# A nanobody against a short loop between helices

How can a binder grip a loop made of glycine, two serines and a tyrosine, with an aspartate to either side? Such a site offers little hydrophobic surface, and its polar groups already have water for a partner. That was the problem posed by our target, an integration host factor-like helix-two turn-helix domain-containing protein.

Target sequence: MIPNLTTEQRRANLEKAKAARQRRAAILKGVADGSYSVPDVLNMAGTDDAVARMKVFTLIKAAPGYGFARTQQTMKRLHIAESRRIRGLGANQRAALVEAFS

Starting nanobody: EVQLVESGGGLVQPGGSLRLSCAASGFIFSDYAMSWVRQAPGKGLEWIGRIYVLGSATYNPSLQSLVTISRDNSKNTLYLQMNSLRAEDTATYYCARNDPFSGGEFDYWGQGTTVTVSS

A model of the two together, with the target as the first chain:
């Protein structure tokens, strides 16, 4: 038997998930409009769980000039799996990503 | 009533250093990416670099070794440090505000400050 959440717990979990999605969308908008750099977002992940759970692919694709193909090529060149989230980056991968967007 | 006012220009000898300032008012400075751009006499505009909201910067590769952009959000001021100046760095230097709705264009410019590199 899978334990059921109370109605209150379910509502709170949905509100937390919505807030996280809104937070990520605002960050990605800032990348797209040139307010934030990719390295800045990587630094934010150290103190922001919503950002830390963002896919690296999604972050790179938001950068100006990056469509699907260029993002895929960049991920491959940097040896970062397409499913990788920011919190899952190794130190060498993070350094390489910062260098690529500096 | 956005205002950007550059200062710190003047005459400097080749090999010298200079720090330019851009005083910002009329908007929330800390919310905007900012750029430096220059125009040498008789030439087009040359982008120098951009400093992002959180303080990282990117530069024109041809100028990267000569310049450093910084910001002080508590003073609403953008800075450009220039080192090892050469005669070809003679130009009017402008600060500009990144337009978040255009992805890379600038919506407000300062009046510029003139730097002359000469013996």

All structures and binding outcomes here were computed, and none was measured. Numbering runs sequentially along each chain, without an antibody scheme.

At the start, the binder's CDR2 lay along the target loop, Gly34 to Ser37, with Tyr52 spanning it. The binder's Val53 made a backbone-to-backbone hydrogen bond with target Ser35, Leu54 rested on target Tyr36, Asp40 and Met44, and Ser56 hydrogen-bonded to target Ser37 and Asp40. CDR3 met target Asp33.

## CDR2 along the target loop

The first trial was V53F+L54Y+S56D+D99L, and the predicted outcome was a loss of affinity. The variant could not be placed reliably on the target. An aspartate replacing binder Ser56 may have repelled target Asp40, but with four substitutions at once, none could be singled out.

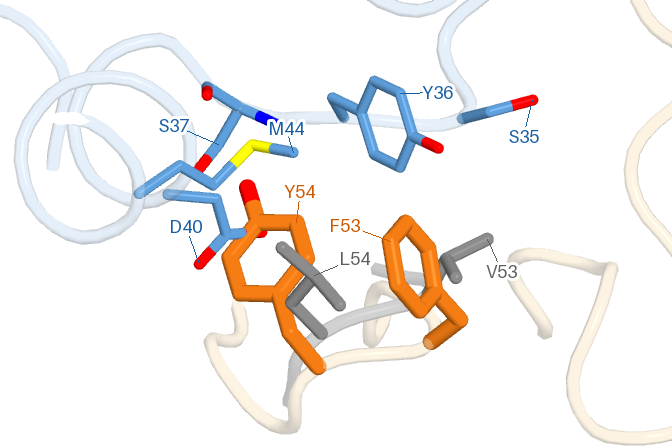
L54Y+V53F laid onto the earlier pose near target Ser35, Tyr36 and Met44, with old side chains gray, new ones orange and target residues blue. Only one of the repeated predictions is pictured each time, with dashes for its possible hydrogen bonds; some don't hold up in repeat predictions, and the text doesn't count them.

With V53G alone, predicted affinity decreased relative to the current lead, still the starting design. No dependable binding geometry emerged. Valine had rested against target Ser35 and Tyr36, and its branched side chain probably also steadied the backbone for hydrogen bonding.

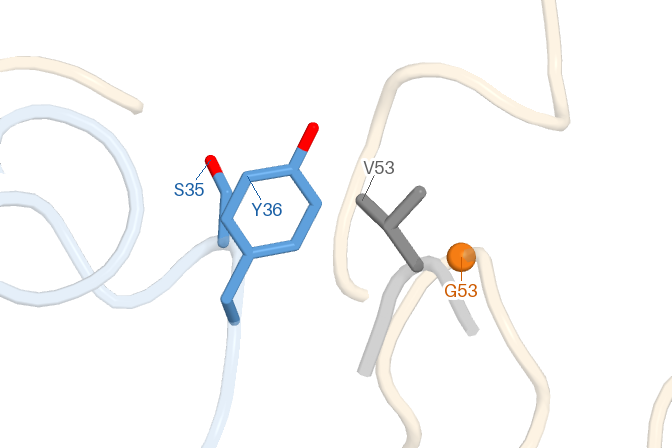
V53G laid onto the earlier pose, beside target Ser35 and Tyr36.

## CDR3 beside target Asp33

Engineered into the current lead, P100K+F101G tightened predicted binding and was carried forward. Binder Lys100 lay against target Asp33 as proline had, neither residue at position 101 held a steady contact, and binder Asn98 lost its hydrogen bond to the Asp33 backbone. A positive charge beside an acid, or a more flexible CDR3, may have outweighed that loss.

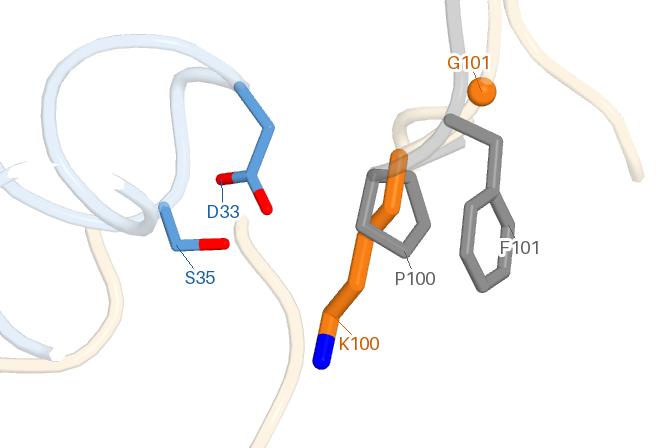
P100K+F101G with target Asp33 and Ser35.

The G103L variant was predicted to engage the target about as strongly as the current lead, and was not kept. Neither glycine nor leucine made a lasting contact from this CDR3 position, so the added hydrophobic surface apparently went unused.

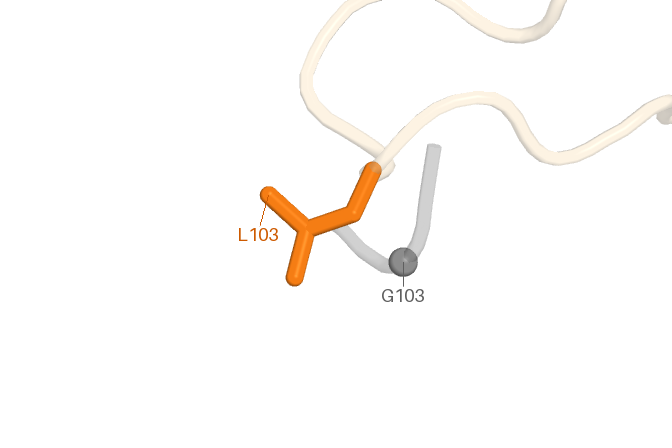
G103L with the old binder laid onto the new pose and no target residue close enough to draw.

## CDR2 around target Tyr36 and Asp40

For L54R+S56Y, the computed strength of binding shrank sharply, and the binder's placement became uncertain. A long, charged side chain replaced the leucine beside target Tyr36 and Met44, while a ring replaced the serine that bonded to target Ser37 and Asp40. Either change, or their combined bulk, could have been responsible.

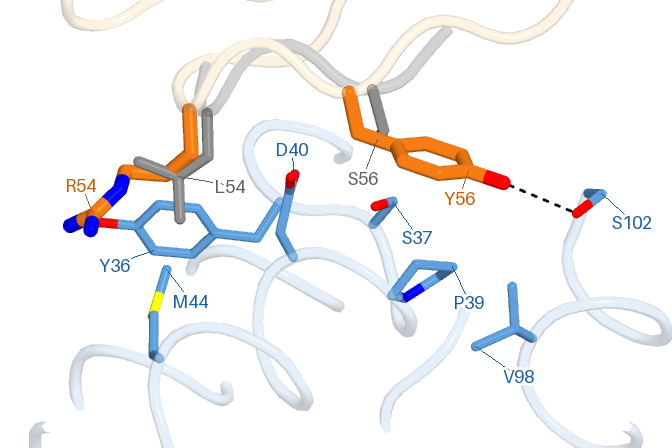
S56Y+L54R among target Tyr36, Ser37, Pro39, Asp40 and Met44.

When G55H+S56F+T58V was modeled, the complex was greatly destabilized, leaving no trustworthy contacts to inspect. Binder Gly55 had only grazed target Asp40, but glycine permits turns that other residues resist. That freedom may have mattered, as may the hydroxyls lost from Ser56 and from Thr58, which had touched target Ser102.

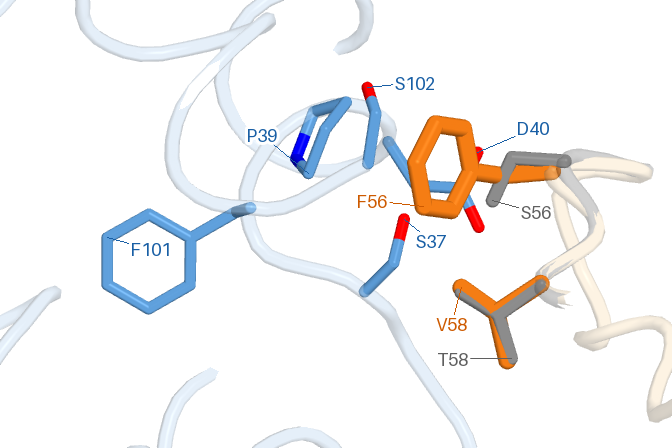
S56F+T58V laid onto the earlier pose, near target Ser37, Asp40 and Ser102.

Next came V53N+L54M, and the prediction was a large loss of affinity, with no settled pose. Both original side chains had leaned on target Tyr36. A polar asparagine and a more flexible methionine may together have suited that ring poorly.

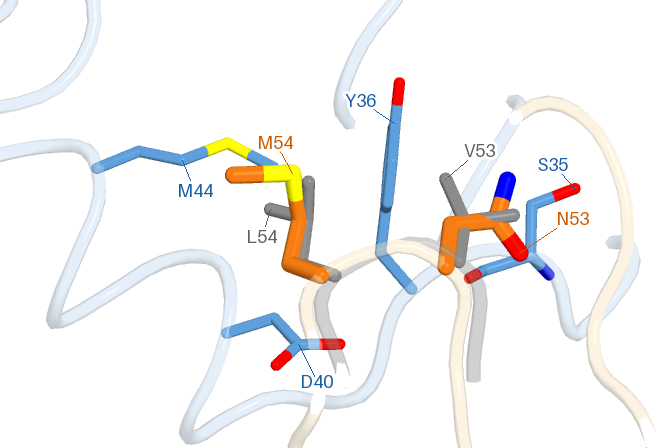
L54M+V53N with target Ser35, Tyr36, Asp40 and Met44.

## Binder position 52 and the surrounding loops

With Y52F+D99K+S102D on the binder, predicted affinity increased, and this became the current lead. Phe52 kept tyrosine's contacts with target Gly34, Tyr36 and Ser37, though not Ser35. Binder Lys99 only brushed target Asp33, as its predecessor had, and Asp102 just reached target Ala32 and Pro64. Meanwhile binder Gly101 gained a backbone-to-backbone hydrogen bond with Asp33, a plausible source of the gain that no single substitution could claim.

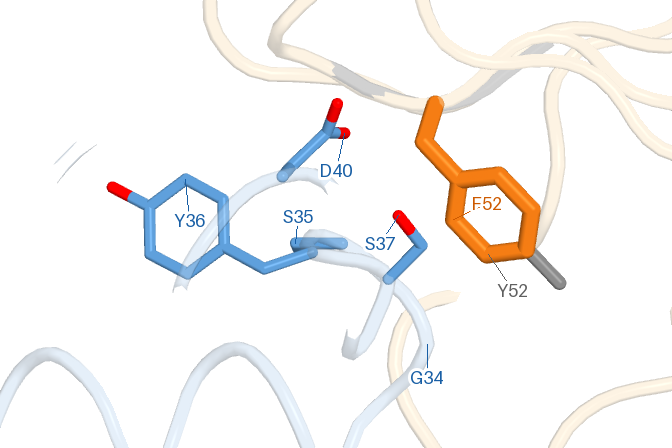
Y52F beside target Gly34, Ser35, Tyr36 and Ser37.

Introducing F52Y+S56Y roughly preserved predicted binding, and the pair was not adopted. The ring at 52 kept its contacts. Binder Tyr56 gave up serine's side-chain hydrogen bonds, retained a backbone bond to target Asp40, and lay against target Ser37, Pro39, Val98 and Ser102. New packing seemingly paid for lost polar contacts, so bulk at 56 could be tolerated.

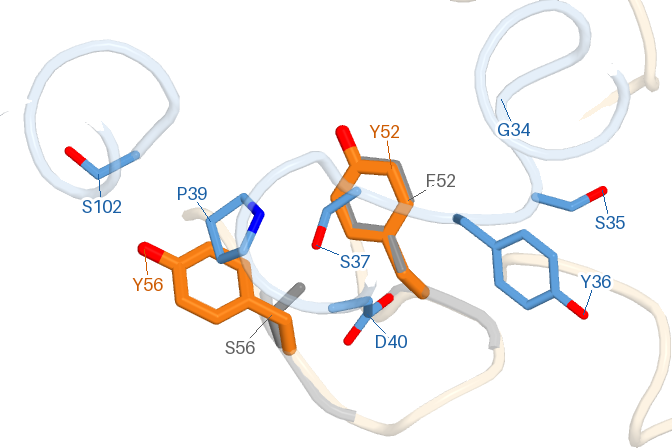
F52Y+S56Y with target Gly34 through Ser37, Pro39, Asp40 and Ser102.

The F52T+K100N+G101K variant was predicted to engage the target far less strongly than the current lead, and found no convincing placement. It removed the ring over the target loop, the positive charge against target Asp33, and the glycine whose backbone bonded to that residue. Any of these could have hurt.

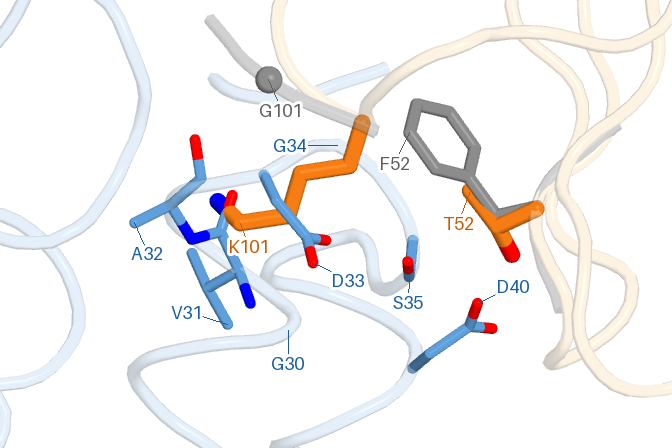
F52T+G101K laid onto the earlier pose, near target Ala32, Asp33, Gly34 and Ser35.

For T58N, the computed strength of binding persisted, and threonine stayed. Asparagine touched target Ser102 just as threonine had, suggesting that this edge of the interface accepted either small polar residue.

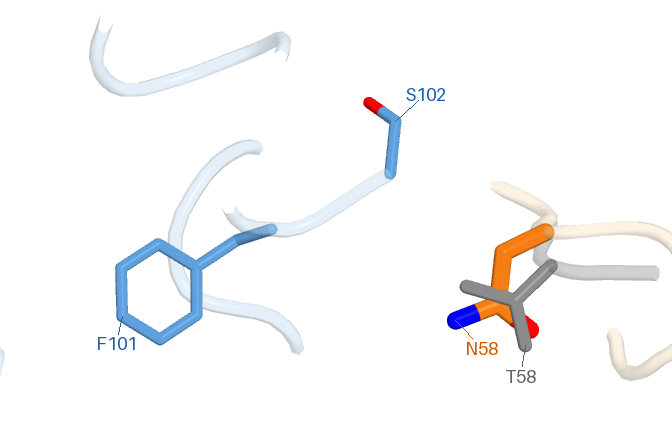
T58N beside target Phe101 and Ser102.

When A33D+F52I+G101E+D102F was modeled, the complex was severely destabilized and its geometry was unresolved. Binder Ala33 had grazed target Gly34, and Gly101 had bonded to target Asp33, so two new acids arrived near an acidic spot. Repulsion was one possible cause, and losing the Phe52 ring was another.

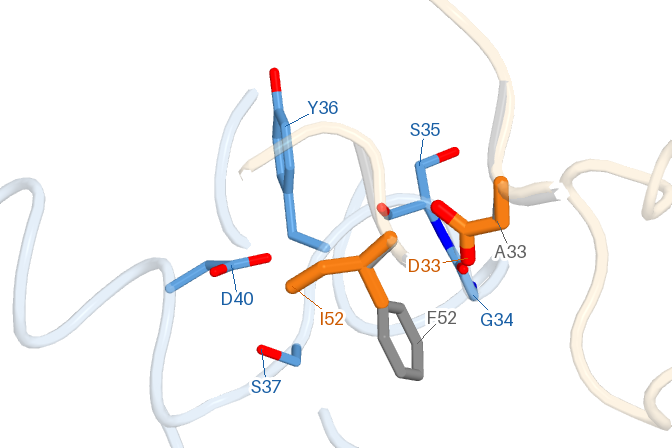
F52I+A33D laid onto the earlier pose, along target Gly34 through Ser37.

The following trial was F52M alone, with a large predicted loss of affinity and no reliable pose. Phenylalanine had covered target Gly34, Tyr36 and Ser37. Methionine is also hydrophobic and not much smaller, so the likely requirement was shape: a flat, rigid ring can lie closely against a loop's exposed backbone.

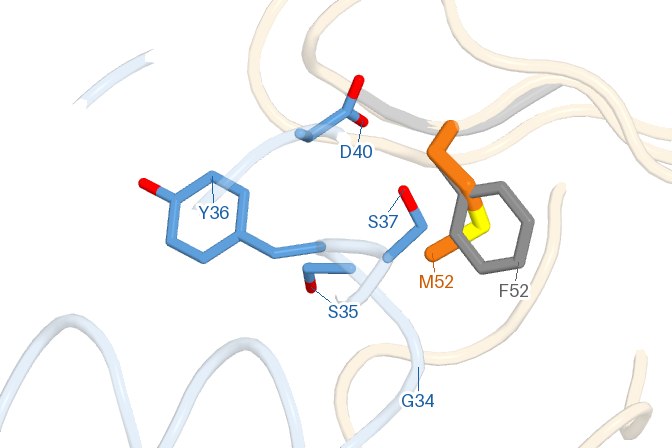
F52M laid onto the earlier pose, beside target Gly34, Tyr36 and Ser37.

## Binder position 54 and its neighbors

With V53K+L54I+D102Y, predicted affinity fell far below that of the current lead. The new contacts could not be established. Binder Asp102 had scarcely reached target Ala32 and Pro64, whereas Val53 and Leu54 had both sat on target Tyr36. That made disruption of CDR2 a reasonable, though unproven, explanation.

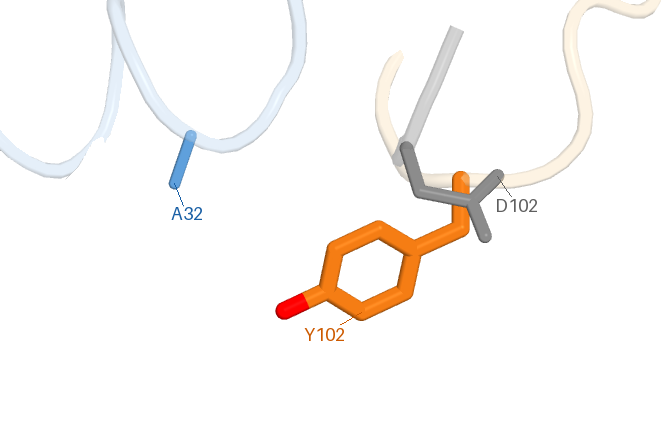
D102Y laid onto the earlier pose, near target Ala32.

Built into the current lead, L54I+G55T+S56R greatly loosened predicted binding and left the pose in doubt. Arginine might seem a natural partner for target Asp40, but it displaced a serine already bonded there. Two adjacent beta-branched residues may also have strained the CDR2 turn.

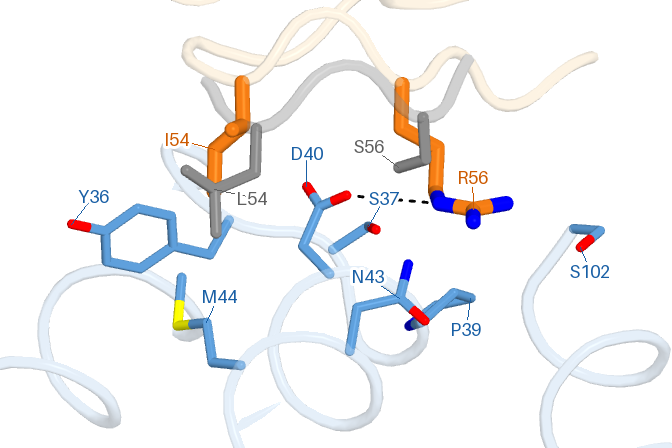
S56R+L54I among target Tyr36, Ser37, Asp40 and Met44.

The L54K+G101Y variant was expected to engage the target much less strongly, and had no well-defined pose. Offering lysine near target Asp40 cost the leucine's hydrophobic contacts, while tyrosine may have hindered the backbone approach that binder Gly101 made to target Asp33. The two effects could not be separated.

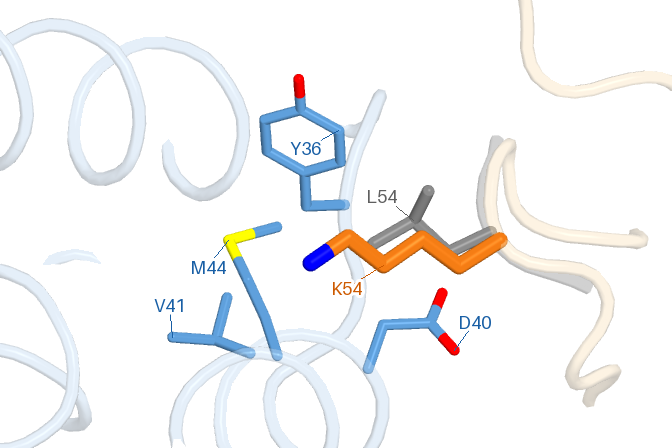
L54K laid onto the earlier pose, near target Tyr36, Asp40, Val41 and Met44.

For L54G, the predicted strength of binding grew, and the variant became the current lead. Leucine's packing against target Tyr36, Asp40 and Met44 disappeared, and the backbone of binder Gly54 hydrogen-bonded to Asp40 instead. Glycine probably let the turn bring its backbone toward the carboxylate. A side chain with visible contacts had turned out to be dispensable.

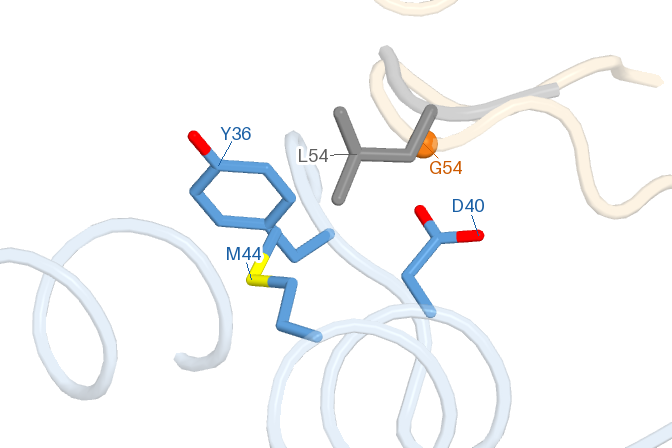
L54G with target Tyr36, Asp40 and Met44.

## Around target Gly34 and Ser35

When A33P+F52Y+D102N+G103L was modeled, the complex was stabilized, and all four substitutions were kept. Binder Pro33 pressed against target Ser35, which alanine had only brushed, and Leu103 reached target Gly34, where glycine had made no steady contact. Tyr52 retained the ring's contacts apart from Ser35, and Asn102 lost a faint touch on target Pro64. The added packing may explain the gain. G103L alone had been neutral earlier, so its new contact apparently depended on its surroundings.

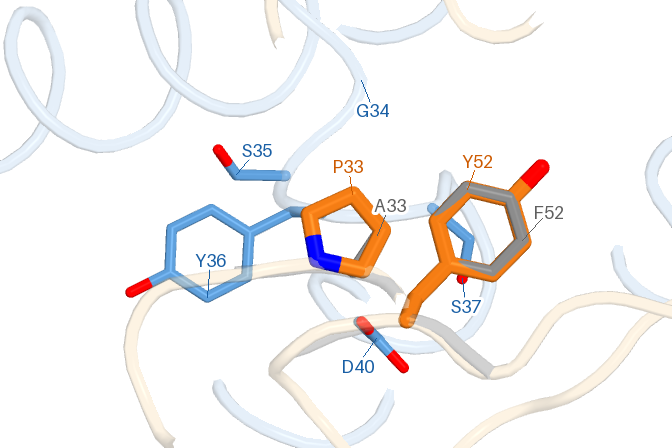
F52Y+A33P along target Gly34 through Ser37.

For Y52S+T58N, the predicted outcome was a large loss of affinity, without a credible pose. Binder Thr58 by then hardly reached target Ser102, and T58N had been neutral before. Suspicion therefore fell on removing the ring from target Gly34, Tyr36 and Ser37.

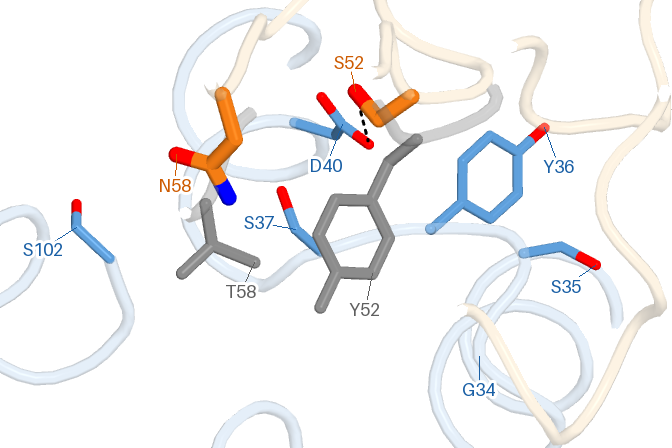
Y52S+T58N with target Gly34, Tyr36, Ser37 and Ser102.

## The whole interface

The best design overall was the lead established by A33P+F52Y+D102N+G103L. It differed from the start by A33P+L54G+D99K+P100K+F101G+S102N+G103L and was predicted to bind far better, with a confidently modeled interface.

Final sequence: EVQLVESGGGLVQPGGSLRLSCAASGFIFSDYPMSWVRQAPGKGLEWIGRIYVGGSATYNPSLQSLVTISRDNSKNTLYLQMNSLRAEDTATYYCARNKKGNLGEFDYWGQGTTVTVSS

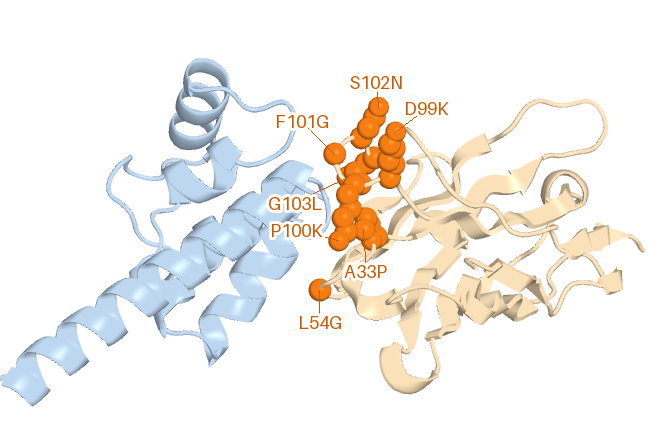
The whole final complex, with the target pale blue, the binder pale orange and side chains that differ from the start as orange spheres.

So what did this target want? In CDR2, the predictions favored phenylalanine or tyrosine at 52 to cover the target loop, and valine at 53 to rest on target Ser35 and Tyr36 while pairing backbones with Ser35. They favored glycine at 54, bonding to target Asp40 through its backbone. Serine at 56 bonded to target Ser37 and Asp40, although tyrosine was tolerated there in one setting.

In CDR3, the favored designs set Lys100 against target Asp33 and used Gly101 for a backbone bond to it. Binder Pro33 and Leu103 added nonpolar packing on target Ser35 and Gly34, respectively. These four residues all entered the lead in combinations, so their individual worth remained uncertain.

The predictions argued against losing the ring at 52 or the valine at 53. Variants replacing Gly55 or Gly101, or putting charges at 54 or 56, also fared poorly, though always alongside other substitutions. Overall, they favored a binder that brought its own backbone close enough to hydrogen-bond, with an aromatic ring and a few nonpolar side chains fitted around the target loop.